# Side-chain changes in a minibinder for a GAF domain-containing protein

The target is a GAF domain-containing protein from Alphaproteobacteria.

Target sequence: MTSPANRALDLAPLLRAQAQLNQPHTLFRAVEQTCRARFGFRFLTVLRNLPGTGNVMRMHSSEPDYPTGALKPMGLTEWGKVVLDGGKCWLGNSADDVRWAFPDAELILSKGCEACACAPVLWAGRCVGVLSLNDARDAYSRDDMADMSLIAQTLAPALI

Starting binder: MSKEEEAFMKTLPPKEIREAFKELVNDPKYKDHVEVQRFEDGSVLFSLKTPNGYEIIYFPPEEN

Co-folded model of the target and the binder:
Amino acid sequence: MTSPANRALDLAPLLRAQAQLNQPHTLFRAVEQTCRARFGFRFLTVLRNLPGTGNVMRMHSSEPDYPTGALKPMGLTEWGKVVLDGGKCWLGNSADDVRWAFPDAELILSKGCEACACAPVLWAGRCVGVLSLNDARDAYSRDDMADMSLIAQTLAPALI
Amino acid sequence: MSKEEEAFMKTLPPKEIREAFKELVNDPKYKDHVEVQRFEDGSVLFSLKTPNGYEIIYFPPEEN
């Protein structure tokens, strides 16, 4: 049996979801479903970057213990310099990587999540938000970041 | 991604990162930690292994 995904990413369901009612919830859930099917995760979040504030806001979370609405001063972190300022993906594959990246690392680690893949959402030359997937150690590869980057871009209308 | 979006993606911080990449490739401390992967559709994934994970840039396919 050949790989069922075999490198073909279909973004059409996400683009169609952008047109539906109840935004941004409809789009966030569609992205969550796509990411679950393609990569898997223990939990997924979407952050909005708040320009000029040094903060991000969690706009979506698949995990109740990790609620929406909180402002996080992630723009002043070394992770923020990479992802928010630099517009780069970041991939962590150990508890130490998670601790380096996130002030709330112990909550993430308490769920068994020693891997985190972050794809920035880029609009007009700026990072407007971040799609993050969390799972057990070594769950994500560098190659995964290509598709995650494309999926992340479908979030832009909800984050600008 | 459209041709316009691909051209736009080339204007993102990649210019600064391309310059940093040239410096890293020539730096013995980092040159064995840089990886470039080209996919069949012409897209490119640039990875730098750091003490704190990977920093990754995806360059979508160039179009004619």

All structures and outcomes here are predictions, and none has been tested by experiment.

## Step 1: E55R+I56V

E55R+I56V scores far below the starting design, our first template (the best design so far). In binder strand 3, E55 touches target V82 and pairs with K88, while I56 makes a backbone hydrogen bond to target C89 and packs against C89, R142 and M145. The variant cannot be placed reliably, perhaps because it both reverses a charge and trims a hydrophobic side chain.

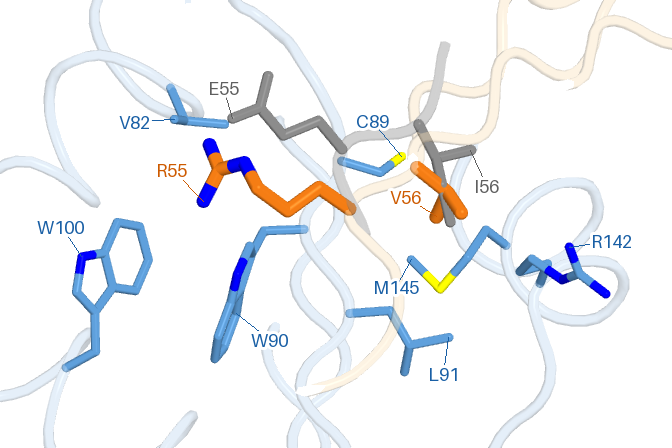
E55R+I56V overlaid on the template's pose, with old side chains gray, new ones orange, and target residues including V82, C89 and M145 blue. Only one of the repeated predictions is pictured each time, with dashes for its possible hydrogen bonds; the text counts only contacts that most of the models share.

## Step 2: E55V+I56S

The calculation strongly disfavors E55V+I56S and finds no dependable binding mode. Valine cannot form a salt bridge with target K88, and small, polar serine is probably a poor substitute for isoleucine against target C89 and M145.

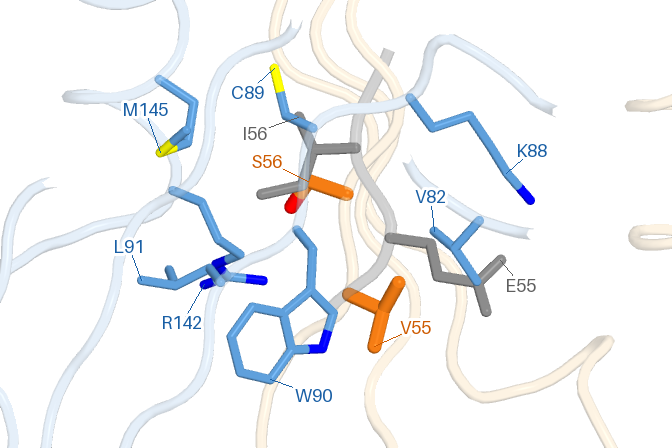
E55V+I56S overlaid on the template's pose, near target K88, C89 and M145.

## Step 3: E35D+F39T

E35D+F39T, both in strand 1, ranks worse than the template. The shorter D35 still forms the salt bridge to target R142. T39, however, loses the phenyl ring's packing against target A146, and binder Y58 leaves target L150. Lost hydrophobic contact is a plausible cause.

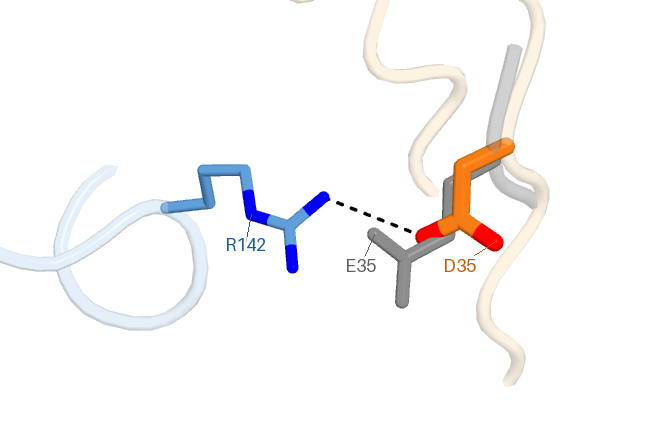
E35D beside target R142.

## Step 4: Q37Y+I56A

For Q37Y+I56A, the predicted effect is strongly negative. Q37, in strand 1, normally hydrogen-bonds to target D143. Tyrosine may be too bulky there, and alanine removes most of the I56 side chain, but the complex is too uncertain to show either effect.

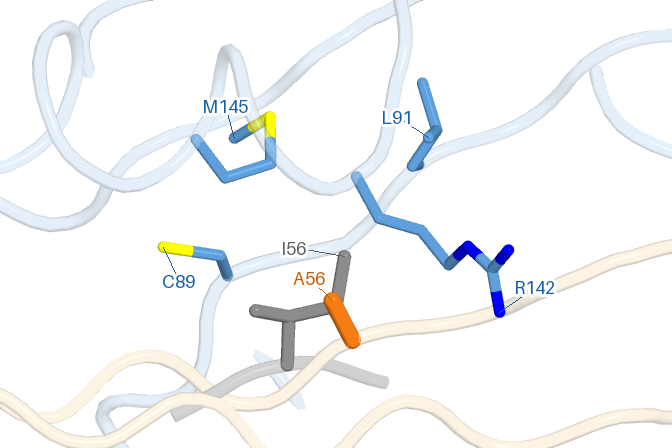
I56A overlaid on the template's pose, among target C89, L91, R142 and M145.

## Step 5: D32G+S47V

D32G+S47V is favored by the calculation and becomes the template. In strand 2, S47 only grazes target R142, whereas V47 packs against it. Arginine has a hydrocarbon stem and valine suits β-strands, which may explain the gain. Loop position 32 has no lasting target contact before or after, though glycine could help indirectly. Meanwhile, target K88 gains packing from binder L48 and loses its salt bridge to E55.

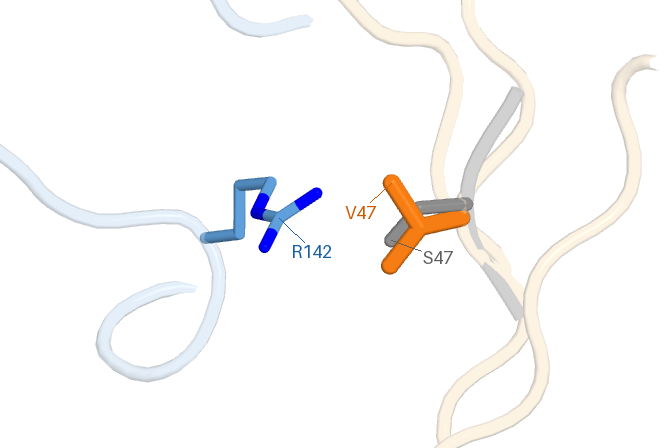
S47V next to target R142.

## Step 6: R38Q+N52H

R38Q+N52H ranks about level with the template and is not kept. Like asparagine, histidine at loop position 52 makes a backbone hydrogen bond to target W90 and rests against W100. Neither residue at 38, in strand 1, engages the target. The bond from binder Q37 to target D143 disappears without evident cost.

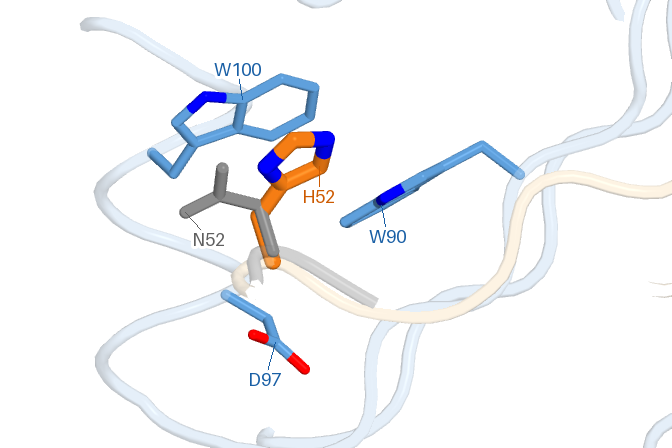
N52H with target W90, D97 and W100.

## Step 7: E35Y+Q37W

With E35Y+Q37W, the design ranks far worse and has no convincing docked position. Two large aromatics replace the polar partners of target R142 and D143, and likely match this charged patch poorly.

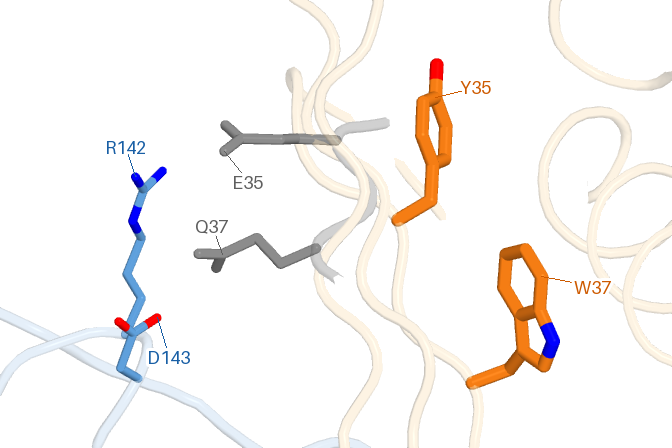
E35Y+Q37W overlaid on the template's pose, facing target R142 and D143.

## Step 8: N52H+E62K

The predicted effect of N52H+E62K is neutral, so the template stays. H52 again preserves the contacts with target W90 and W100. Binder loop position 62 holds no steady contact with either charge, which may be why the reversal is tolerated.

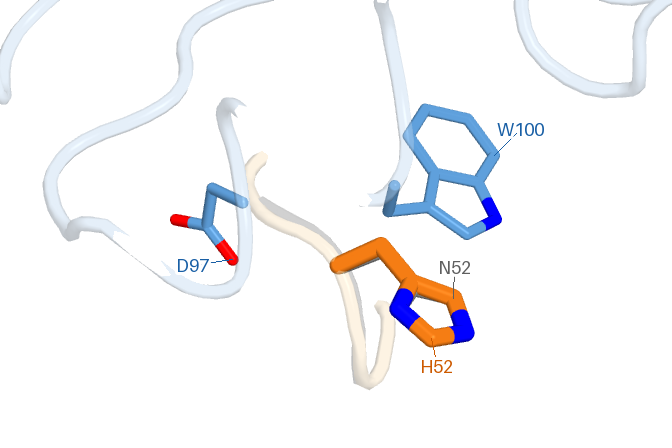
N52H near target D97 and W100.

## Step 9: L24Y+Y54F

L24Y+Y54F scores about the same as the template and is set aside. In helix 2, Y24 packs against target K88, which leucine only brushed. In strand 3, F54 keeps the backbone bond to target L91 and the packing on R142, but no longer packs against L91. Binder E55 gains a contact while Q37, I56 and Y58 lose some, so gains and losses may cancel.

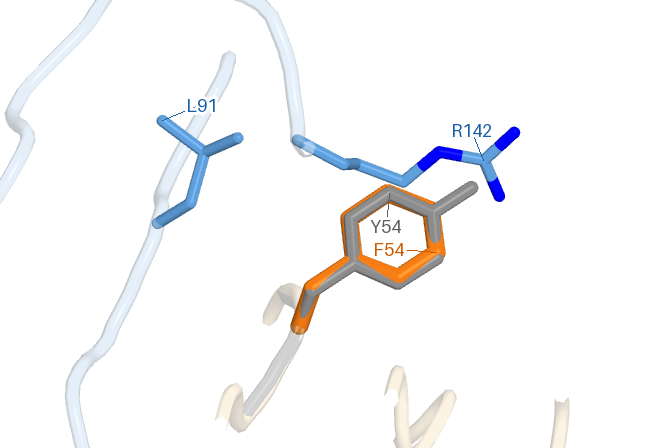
Y54F beside target L91 and R142.

## Step 10: Y54F+I57S

Y54F+I57S is heavily disfavored. Here F54 retains all of tyrosine's contacts. Further along strand 3, S57 scarcely reaches target K88, against which isoleucine packed, and binder L48 loses K88 too. Since Y54F is tolerated in step 9, suspicion falls on serine, which offers little surface to lysine's nonpolar stem.

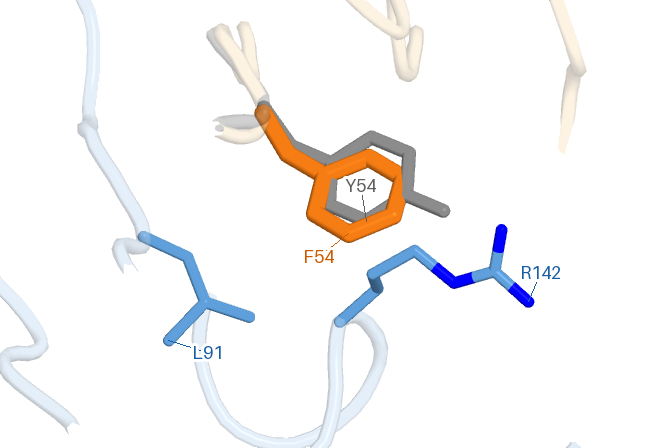
Y54F with target L91 and R142.

## Step 11: L45Y+V47D

L45Y+V47D, a pair in strand 2, scores far below the template. Y45 keeps leucine's packing against target A146 and adds a hydrogen bond to its backbone. D47 still lies against target R142 but forms no salt bridge, so it may pay for shedding water with little return. Binder Q37, L48 and Y54 also lose contacts, although E55 gains one.

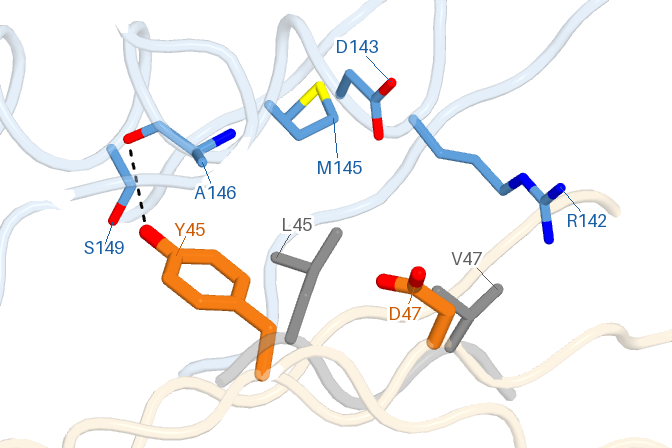
L45Y+V47D near target R142, D143 and A146.

## Step 12: E35Q+N52K

E35Q+N52K has a large negative predicted effect. Glutamine removes the charge that paired with target R142, and lysine puts a flexible cation in the loop that meets target W90 and W100. Without a trustworthy complex, the contacts cannot say which matters.

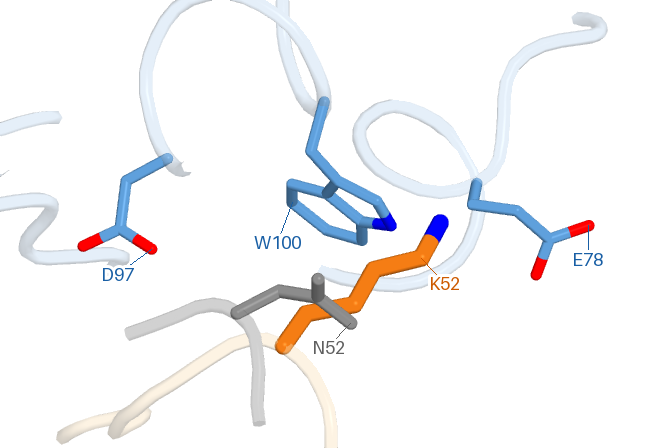
N52K overlaid on the template's pose, near target E78, D97 and W100.

## Step 13: F39V+E55Q

F39V+E55Q ranks far worse, and the binder's placement becomes uncertain. In the template, F39 only skims target D143, and E55 touches target V82 with no salt bridge. These modest contacts do not explain so large a drop.

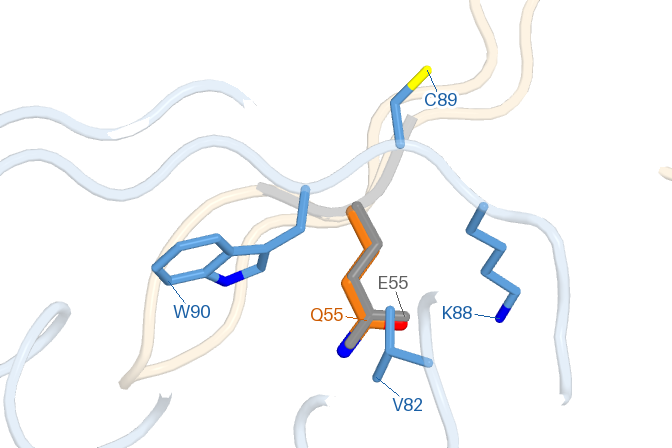
E55Q with target V82, K88, C89 and W90.

## Step 14: L45R+P60F

The calculation sharply disfavors L45R+P60F, giving no reliable pose. Arginine replaces the leucine that covers target A146, bringing charge to a nonpolar contact. Binder loop residue P60 has no stable target contact, but losing its rigidity could also matter.

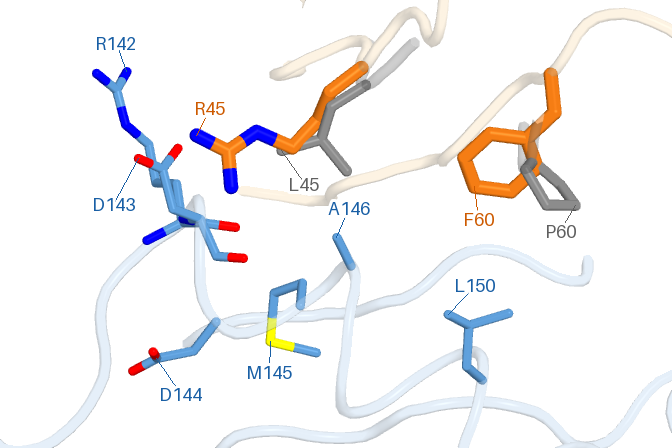
L45R+P60F overlaid on the template's pose, near target R142, A146 and L150.

## Step 15: Q37R+I56Y

Q37R+I56Y scores below the template. R37 turns the hydrogen bond with target D143 into a salt bridge but presses against the like-charged R142. Y56 keeps isoleucine's contacts, yet binder V47 and Y54 lose their packing on target R142, which binder L45 now touches. Y54 also stops packing against target L91. Repulsion and crowding may both contribute.

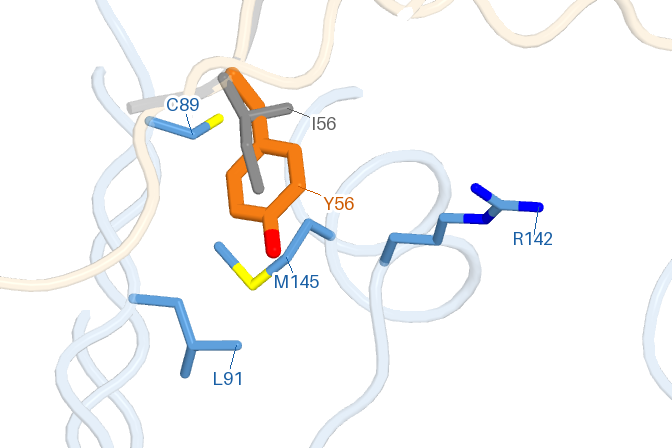
I56Y among target C89, L91, R142 and M145.

## Step 16: Y30D+Q37Y

The predicted effect of Y30D+Q37Y is strongly negative, and no clear binding mode emerges. Binder loop residue Y30 has only a glancing contact with target K88. As in steps 4 and 7, an aromatic replaces the partner of target D143, which makes Q37Y suspect, though it is never tested alone.

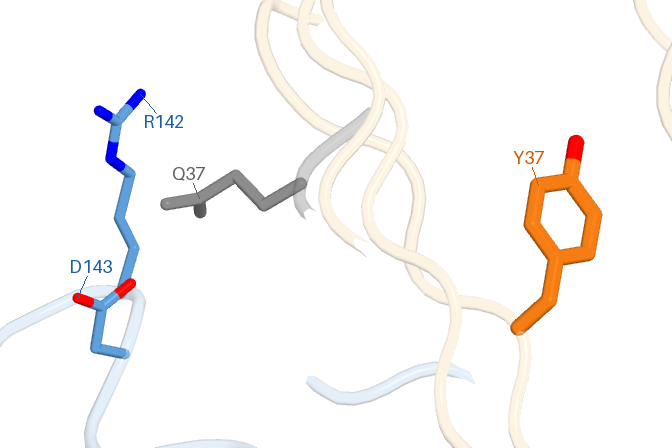
Q37Y overlaid on the template's pose, beside target R142 and D143.

## Step 17: Y30H+I56V

Y30H+I56V ranks far worse than the template. H30 grazes target K88 just as tyrosine does. V56 keeps the backbone bond to target C89 but packs only against M145, giving up C89, L91 and R142. Target K88 also trades packing with binder L48 for a salt bridge with E55. Even one methyl group at 56 seems to matter, although H30 may share the blame.

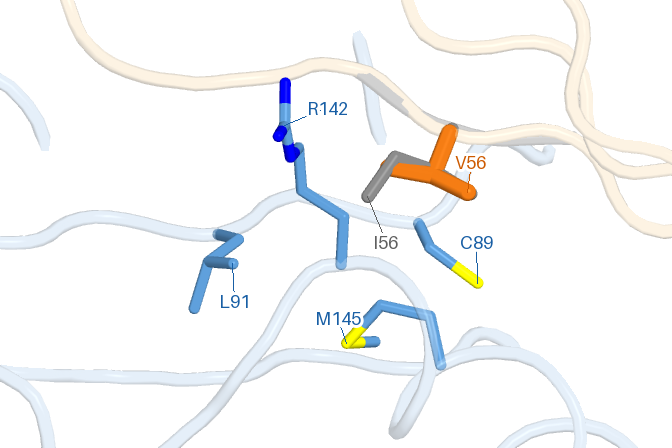
I56V with target C89, L91, R142 and M145.

## Step 18: L48M+N52H

L48M+N52H scores above the template and replaces it. M48, in strand 2, packs against target K88 as leucine does, H52 keeps the loop's contacts, and binder F39 regains target A146. Both earlier pairs containing N52H are neutral, hinting that flexible methionine fits better, alone or together with histidine. The contacts do not settle this.

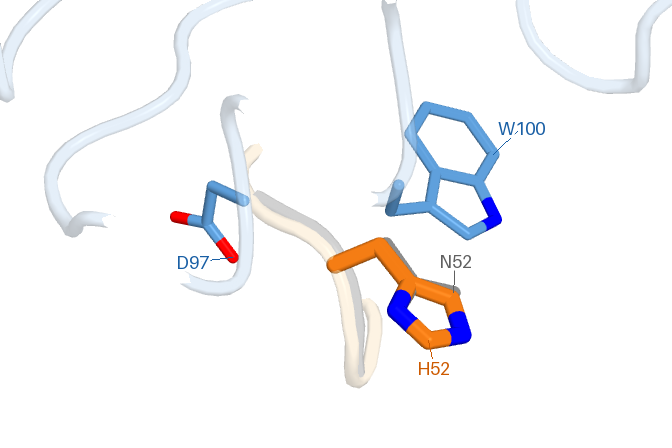
N52H beside target D97 and W100.

## Step 19: R38Q+E63L

R38Q+E63L leaves the ranking essentially unchanged and is not carried forward. Neither strand position 38 nor loop position 63 contacts the target steadily, before or after. Binder P60 picks up target L150 while binder F39 loses target A146, possibly an even exchange.

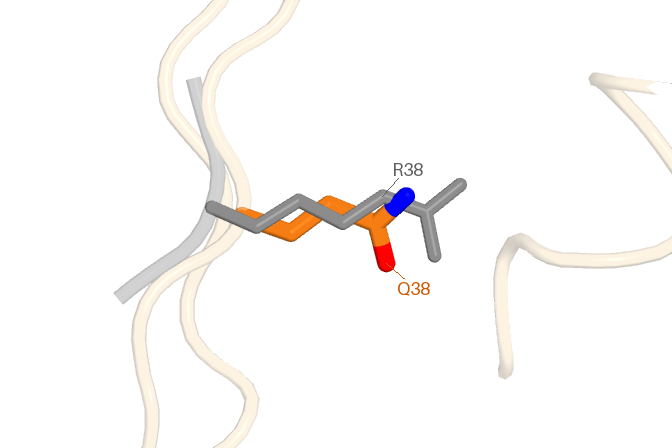
R38Q, with no target residue close enough to draw.

## The final design and what the target wants

The best design comes from step 18 and carries D32G+S47V+L48M+N52H. It ranks far better than the start, and its interface is predicted with confidence.

Final binder: MSKEEEAFMKTLPPKEIREAFKELVNDPKYKGHVEVQRFEDGSVLFVMKTPHGYEIIYFPPEEN

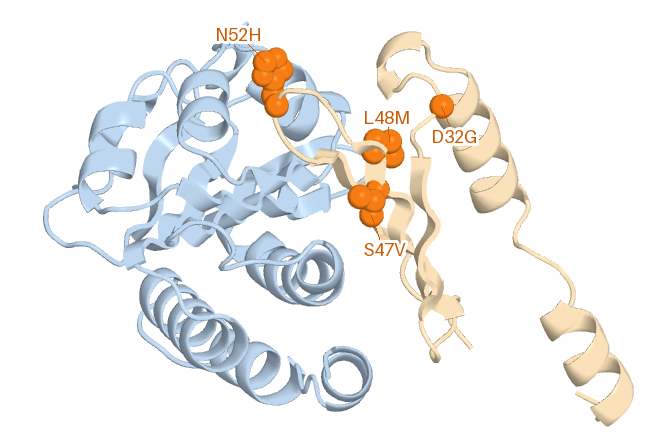
The final complex, with the target pale blue, the binder pale orange, and side chains that differ from the start as orange spheres.

The predictions favor a binder whose strand 3 pairs with the target's backbone, Y54 with target L91 and I56 with target C89. Isoleucine is preferred at 56, where it also packs against target R142 and M145, while 54 tolerates phenylalanine. In the preceding loop, asparagine or histidine at 52 meets target W90 and W100.

Around this strand, the favored side chains are largely hydrophobic. Binder V47 lies against target R142, and binder M48 and I57 against target K88, so even charged target residues serve as packing surfaces. Binder F39, L45 and Y58 cover target A146, with Y58 extending to target S149 and L150. The preferred polar residues are E35 for target R142, Q37 for target D143, and E55 beside target V82.

Because changes come in pairs, the warnings are inferences. The predictions argue against shrinking binder positions 39, 56 or 57, placing aromatics at 35 or 37, introducing charge at 45 or 47, and giving up the acid at 35 or 55.